The target was a sigma-70 family RNA polymerase sigma factor from Clostridium botulinum.

Target sequence: MNYKDIENLVIEAKRGDDEALLKLMVQFKPFIFKTANSFNIKNYDTFDLVQIGYIALINAVDKYKVGSNSFSSYVYTTIKNCMKCTARNNKKHKNILSINSTINECESL

Starting nanobody, numbered sequentially along the chain: QVQLVESGGGLVQAGGSLRLSCAASGIALSYYITAWYRQDPGKQRALVARISRKGGTSYDDSVKGRFTISRDNAKNTVHLQMNSLKPEDTAVYYCNARLGPGDFSYWGQGTQVTVSS

All structures were predicted, and all binding outcomes were computed from them rather than measured.

## Variant 1

The binder received arginine in place of Tyr31, asparagine in place of Arg50, histidine in place of Lys54 and tryptophan in place of Tyr106. Tyr31 had packed against target Ile55, Ile58, Asn59 and Asn100, Lys54 had paired with target Asp62, and Tyr106 had met target Phe47 and Gln51. Arg50 had no stable contact.

These replacements weakened predicted affinity, and the starting design remained the reference. No reliable binding pose emerged, so the loss could not be traced to particular contacts.

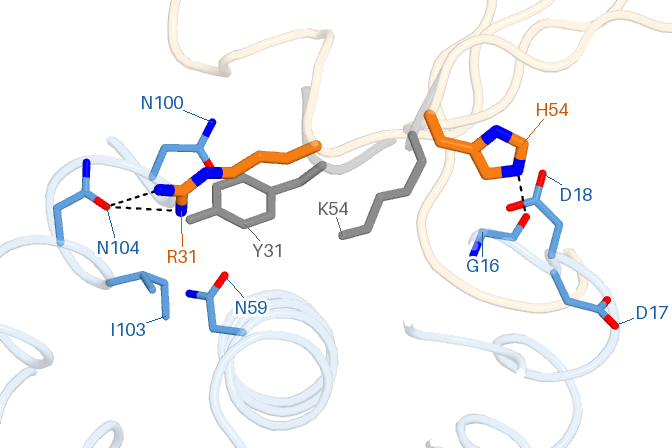
Arginine in place of Tyr31 and histidine in place of Lys54 (old side chains gray, new orange), with target Gly16, Asn59 and Asn100 in blue. Dashes in these pictures mark polar contacts in a single prediction; the text goes by what most predictions agree on, which may be fewer bonds.

## Variant 2

Methionine was introduced in place of Arg53, and phenylalanine in place of Gly100. Arg53 had contacted target Ile58 and formed a salt bridge with target Asp62, while Gly100 had grazed target Leu22, Met25 and Tyr54.

The swap gave a weaker predicted binder and was discarded. The complex could not be modelled confidently, perhaps because a charge pair was removed or the ring was too bulky.

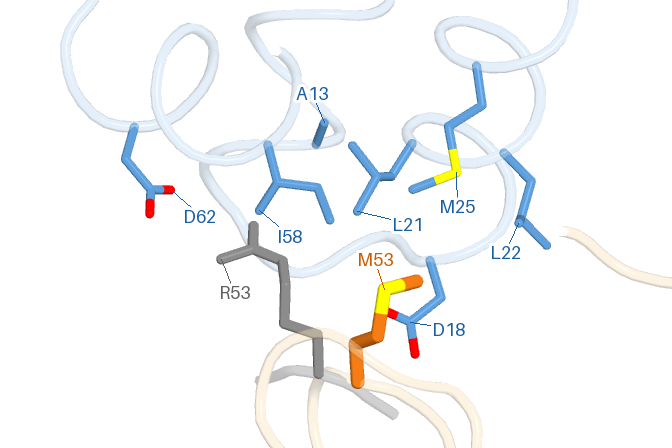
Methionine in place of Arg53, with target Leu21, Ile58 and Asp62.

## Variant 3

This variant carried phenylalanine in place of Tyr31, which lay against target Ile55, Ile58, Asn59 and Asn100, and valine in place of Ile33, which touched target Asp18.

Little effect on affinity was predicted, and the reference stood. Phe31 kept only the two isoleucine contacts, Val33 had no steady partner, and binder Lys54 lost its salt bridge. The retained hydrophobic packing may have sufficed.

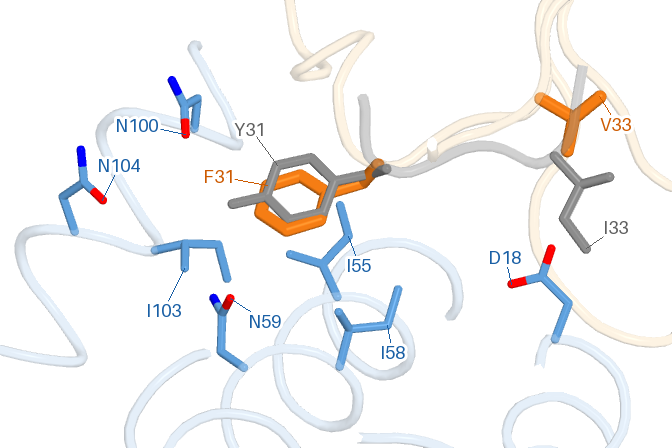
Phenylalanine in place of Tyr31 and valine in place of Ile33, with target Asp18, Ile55 and Ile58.

## Variant 4

Glycine was tried in place of Ser52, a CDR2 residue in marginal contact with target Gly16 and Asp18.

The variant was predicted to bind better and became the reference. Gly52 merely brushed target Asp18, so contacts did not explain the gain, although glycine may have eased the loop's conformation.

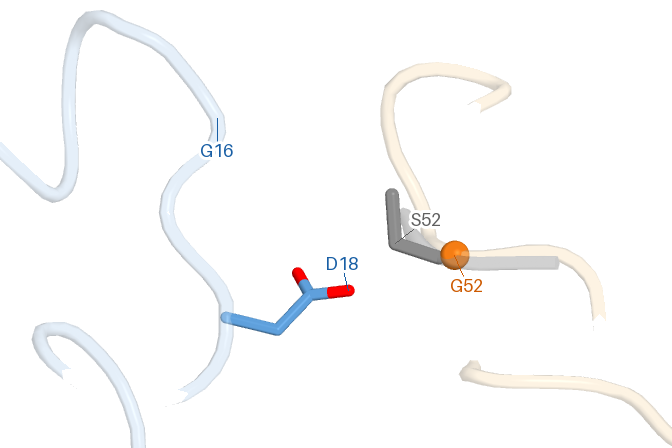
Glycine in place of Ser52, with target Gly16 and Asp18.

## Variant 5

The binder took asparagine in place of Ser58, which had no stable contact, and glutamine in place of Gly100, which grazed target Leu22, Met25 and Tyr54.

The pair lowered predicted affinity and was dropped. Asn58 remained unengaged. Gln100 packed against target Leu22 and Met25, but binder Ile33 and Pro101 lost contacts, suggesting that a long polar side chain fitted this hydrophobic patch poorly.

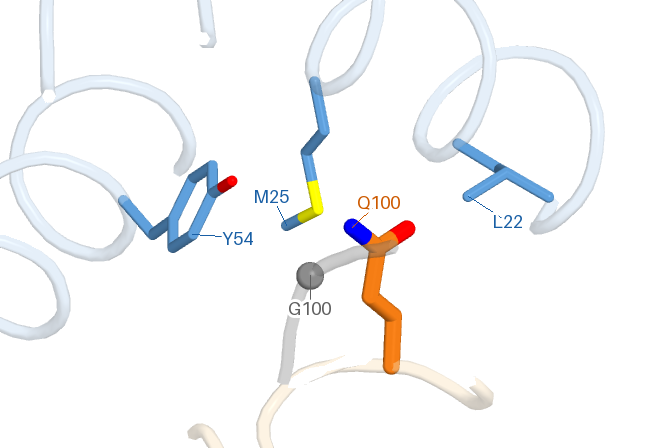
Glutamine in place of Gly100, with target Leu22, Met25 and Tyr54.

## Variant 6

Histidine was introduced in place of Ile33, which touched target Asp18, and valine in place of Gly100, which skirted the hydrophobic patch.

The swap yielded a stronger predicted binder, which became the reference. His33 hydrogen-bonded to target Asp18, Val100 packed against target Met25 and Tyr54, and binder Pro101 shifted its contacts to target Leu22. Either the new bond or the compact nonpolar side chain could have been responsible.

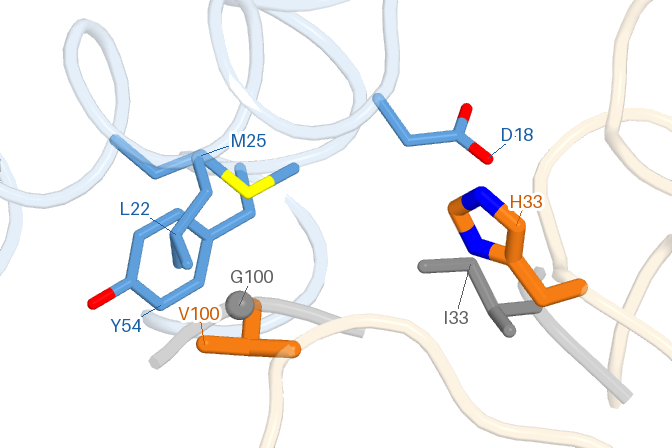
Valine in place of Gly100 and histidine in place of Ile33, with target Asp18, Met25 and Tyr54.

## Variant 7

This variant had proline in place of Ala28 and glutamate in place of Asp103. Ala28 had touched target Asn100 and hydrogen-bonded to it through the backbone, whereas Asp103 had no steady partner.

The predicted effect on affinity was beneficial, and both replacements entered the reference. Pro28 lost the hydrogen bond but packed against target Ile99 and Asn100, and the longer Glu103 formed a salt bridge with target Lys29. Loop stiffening and charge pairing were both plausible causes.

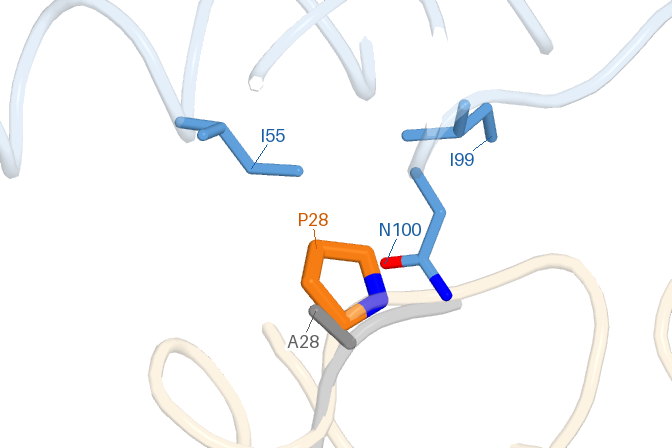
Proline in place of Ala28, with target Ile55, Ile99 and Asn100.

## Variant 8

Alanine returned in place of Pro28, which rested on target Ile99 and Asn100, alongside threonine in place of Ser105, which had no stable contact.

The variant was expected to bind about equally well, and the reference was kept. Ala28 only grazed target Asn100 and Thr105 found no partner, suggesting that proline's packing mattered little.

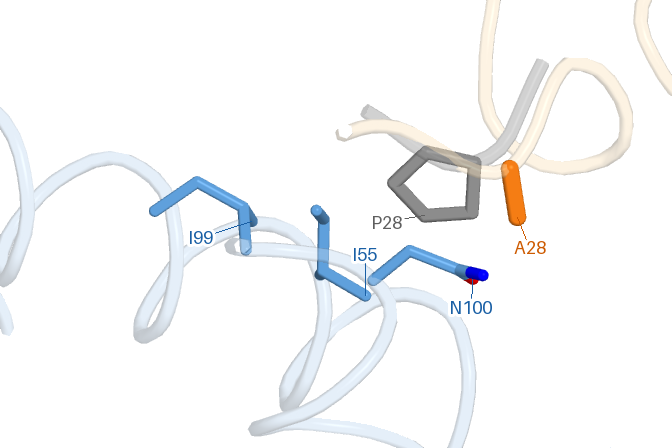
Alanine in place of Pro28, with target Ile55, Ile99 and Asn100.

## Variant 9

Glutamine was tried in place of Val100, which sat against target Met25 and Tyr54.

This replacement greatly weakened predicted affinity and was rejected. Gln100 reached target Leu22 and Met25, but binder His33 lost its hydrogen bond and binder Lys54 its salt bridge. As in variant 5, glutamine appeared to unsettle other contacts.

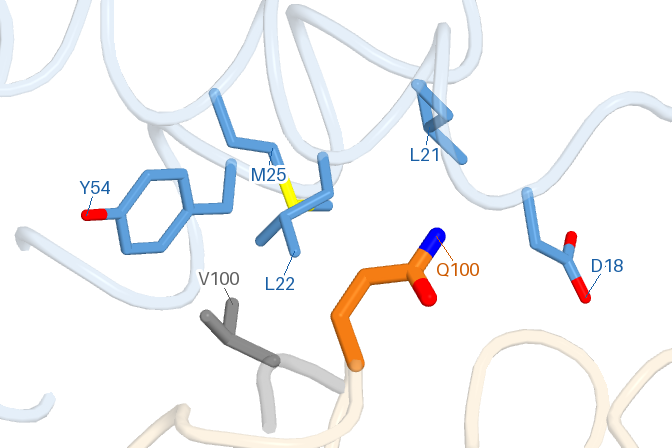
Glutamine in place of Val100, with target Leu22, Met25 and Tyr54.

## Variant 10

Alanine in place of Pro28, the neighbour of target Ile99 and Asn100, was next examined alone.

The swap left an about equally good predicted binder, and proline stayed. Ala28 regained its backbone hydrogen bond to target Asn100, perhaps offsetting the lost packing. This pointed to Glu103 as the likelier contributor in variant 7.

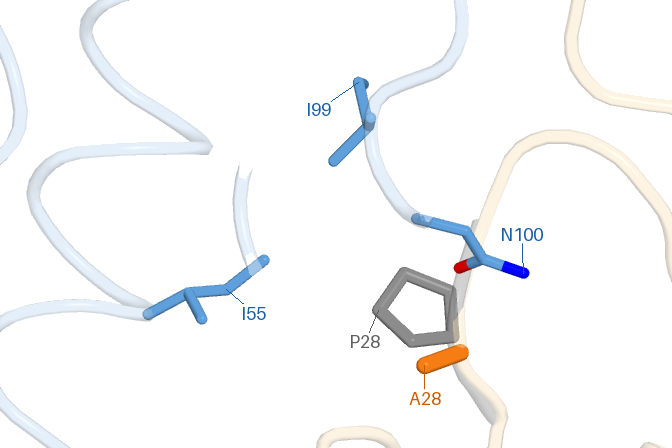
Alanine in place of Pro28, with target Ile55, Ile99 and Asn100.

## Variant 11

The binder received tryptophan in place of Gly26, isoleucine in place of His33, aspartate in place of Glu103 and threonine in place of Ser105. Gly26 had shared a backbone hydrogen bond with target Ile99, His33 had bonded to target Asp18, and Glu103 had paired with target Lys29. Ser105 had been unengaged.

The computed effect on affinity was favorable, and all four were carried forward. Trp26 packed against target Tyr44, Asp48 and Ile96 through Ile99, hydrogen-bonded to target Asp48, and made backbone bonds with target Ile99 and Asn100. Positions 33 and 103 lost their polar bonds and Thr105 added no contact, so the broad indole was the likeliest cause, though it was not isolated here.

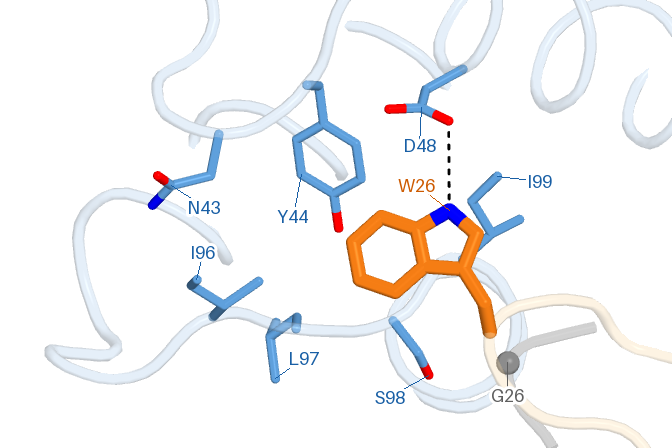
Tryptophan in place of Gly26, with target Tyr44, Asp48 and Ile96 through Ile99.

## Variant 12

Aspartate was introduced in place of Pro28, then packed against target Ile55, Ile99 and Asn100, and glycine in place of Tyr32, which hydrogen-bonded to target Gln51.

The variant was predicted to bind far worse and was set aside. Its pose was uncertain, but a charge beside two isoleucines or the removal of the tyrosine could have been costly.

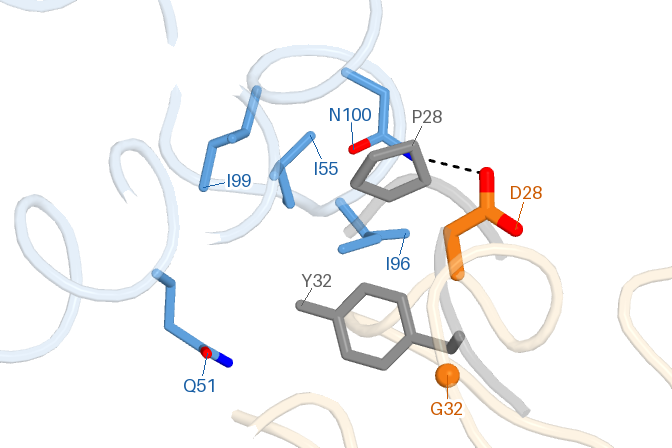
Aspartate in place of Pro28 and glycine in place of Tyr32, with target Gln51, Ile55 and Ile99.

## Variant 13

Phenylalanine was put in place of both Tyr31 and Ile33. Tyr31 had packed against target Ile55, Ile58 and Ile103 and hydrogen-bonded to target Asn59, while Ile33 had touched target Asp18.

The replacements reduced predicted affinity and were not kept. Both rings preserved the local packing, but the hydrogen bond disappeared and binder Trp26 lost target Tyr44 and Asp48. The tyrosine hydroxyl may have helped to position CDR1 in this reference, although it had seemed dispensable in variant 3.

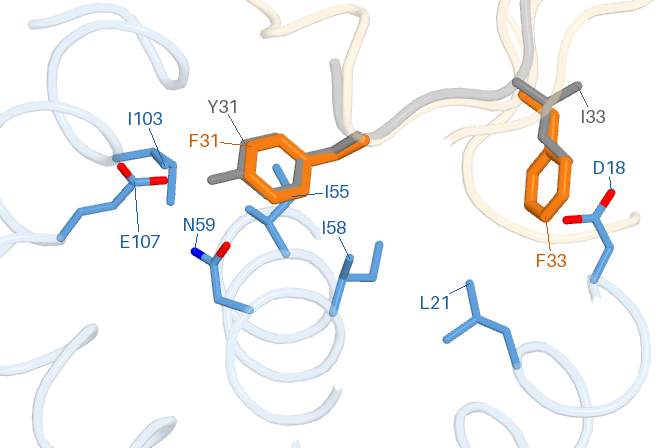
Phenylalanine in place of Tyr31 and Ile33, with target Asp18, Ile55, Ile58 and Asn59.

## Variant 14

Methionine was tried in place of Trp26, which spanned target Tyr44, Asp48 and Ile96 through Ile99.

The swap produced a weaker predicted binder, so tryptophan stayed. Met26 kept both backbone hydrogen bonds but packed only against target Leu97, supporting a contribution from the indole itself.

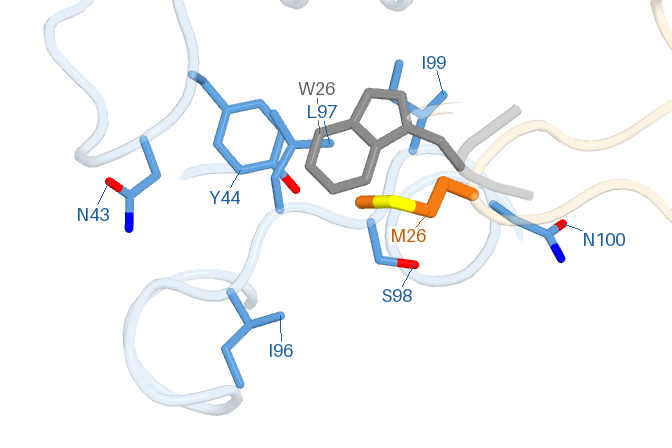
Methionine in place of Trp26, with target Tyr44, Leu97 and Ile99.

## Variant 15

Histidine was introduced in place of Phe104, a CDR3 residue lying against target Phe47, Val50, Gln51 and Tyr54.

The predicted effect on affinity was strongly detrimental, and the reference stood. His104 retained only target Phe47 and Gln51, the pose shifted, and binder Trp26 lost target Asp48 and Ile96. The smaller, more polar ring probably anchored poorly on this largely hydrophobic surface.

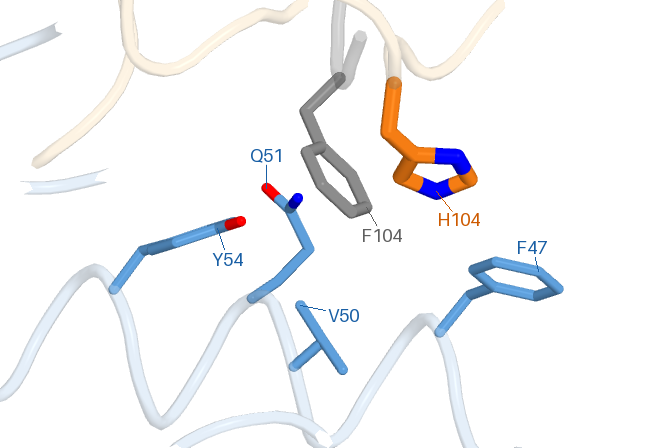
Histidine in place of Phe104, with target Phe47, Val50, Gln51 and Tyr54.

## Variant 16

This variant combined valine in place of Trp26, alanine in place of Arg50, phenylalanine in place of Arg53 and asparagine in place of Lys54. Trp26 had covered the site around target Tyr44 and Leu97, Arg50 had been unengaged, and Arg53 and Lys54 had both paired with target Asp62.

It was expected to bind far worse and was discarded. Val26 kept the backbone bonds but packed only against target Ile99. Phe53 still met target Leu21 and Ile58, and Asn54 bonded to the backbone of target Gly16, yet neither could form a salt bridge. Lost charge and lost packing probably both contributed.

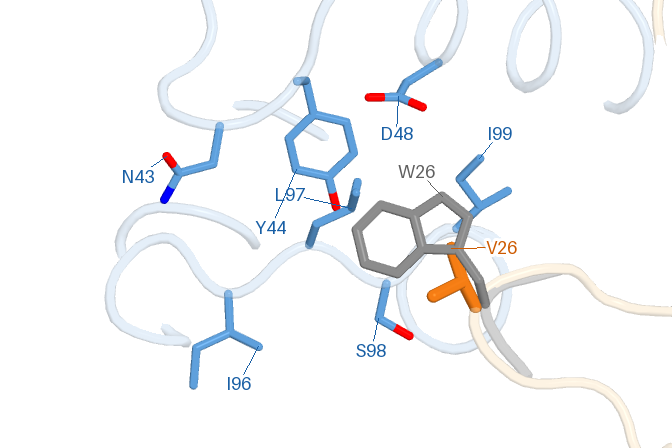
Valine in place of Trp26, with target Tyr44, Asp48 and Ile99.

## Variant 17

The binder took asparagine in place of Ile27, serine in place of Tyr32, glutamate in place of Lys54 and tyrosine in place of Pro101. Ile27 had brushed target Gln51 and Asn100, Tyr32 had bonded to target Gln51, Lys54 had paired with target Asp62, and Pro101 had touched target Leu22.

Together they sharply weakened predicted affinity, and none was retained. No dependable pose was obtained, leaving repulsion between Glu54 and target Asp62 as only one possible cause.

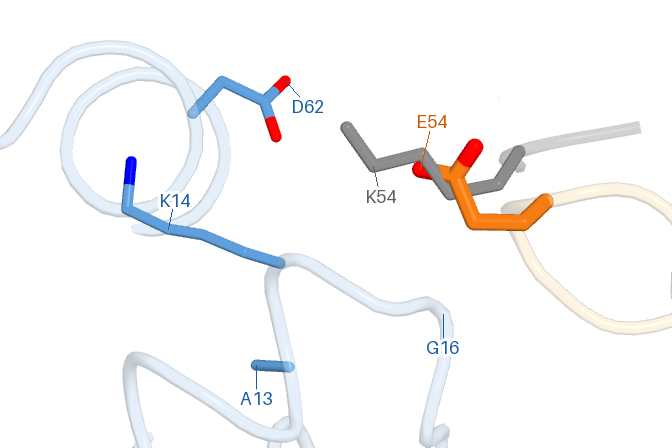
Glutamate in place of Lys54, with target Gly16 and Asp62.

## Variant 18

Phenylalanine was introduced in place of Tyr31, and lysine in place of Tyr106. The tyrosines had hydrogen-bonded to target Asn59 and Gln51, respectively.

The swap left a much weaker predicted binder and was rejected. Phe31 kept its packing without the bond, and Lys106 found no stable partner. As in variant 13, binder Trp26 lost its contact with target Tyr44 and its bond to target Asp48, again suggesting a role for the Tyr31 hydroxyl, although the two replacements were not separated.

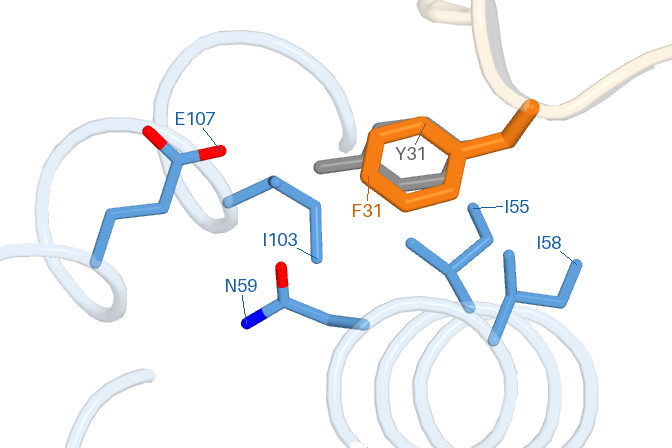
Phenylalanine in place of Tyr31, with target Ile55, Ile58, Asn59 and Ile103.

## What the predictions favored

The best design was variant 11, predicted to bind far better than the start and modelled with a confident interface. It carried tryptophan in place of Gly26, proline in place of Ala28, glycine in place of Ser52, valine in place of Gly100 and threonine in place of Ser105.

Final sequence: QVQLVESGGGLVQAGGSLRLSCAASWIPLSYYITAWYRQDPGKQRALVARIGRKGGTSYDDSVKGRFTISRDNAKNTVHLQMNSLKPEDTAVYYCNARLVPGDFTYWGQGTQVTVSS

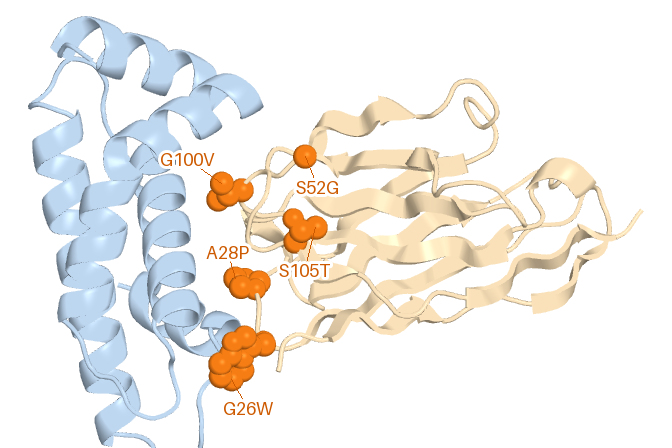
The final complex, with the target pale blue, the binder pale orange and the side chains that differ from the start as orange spheres.

Single replacements gave the clearest guidance. The predictions favored tryptophan at binder position 26, spread between target Tyr44, Asp48 and Ile96 through Ile99, and phenylalanine at 104, against target Phe47, Val50 and Tyr54. They also favored a compact hydrophobic residue at 100 and glycine at 52, while position 28 accepted proline or alanine.

Combined replacements suggested, less certainly, keeping positive charges at binder positions 53 and 54 for target Asp62, and tyrosines at 31, 32 and 106 for hydrogen bonds to target Asn59 and Gln51. The predictions argued against smaller side chains at 26, polar ones at 100 or 104, and combinations that stripped the salt bridges or tyrosine hydrogen bonds from around these hydrophobic anchors.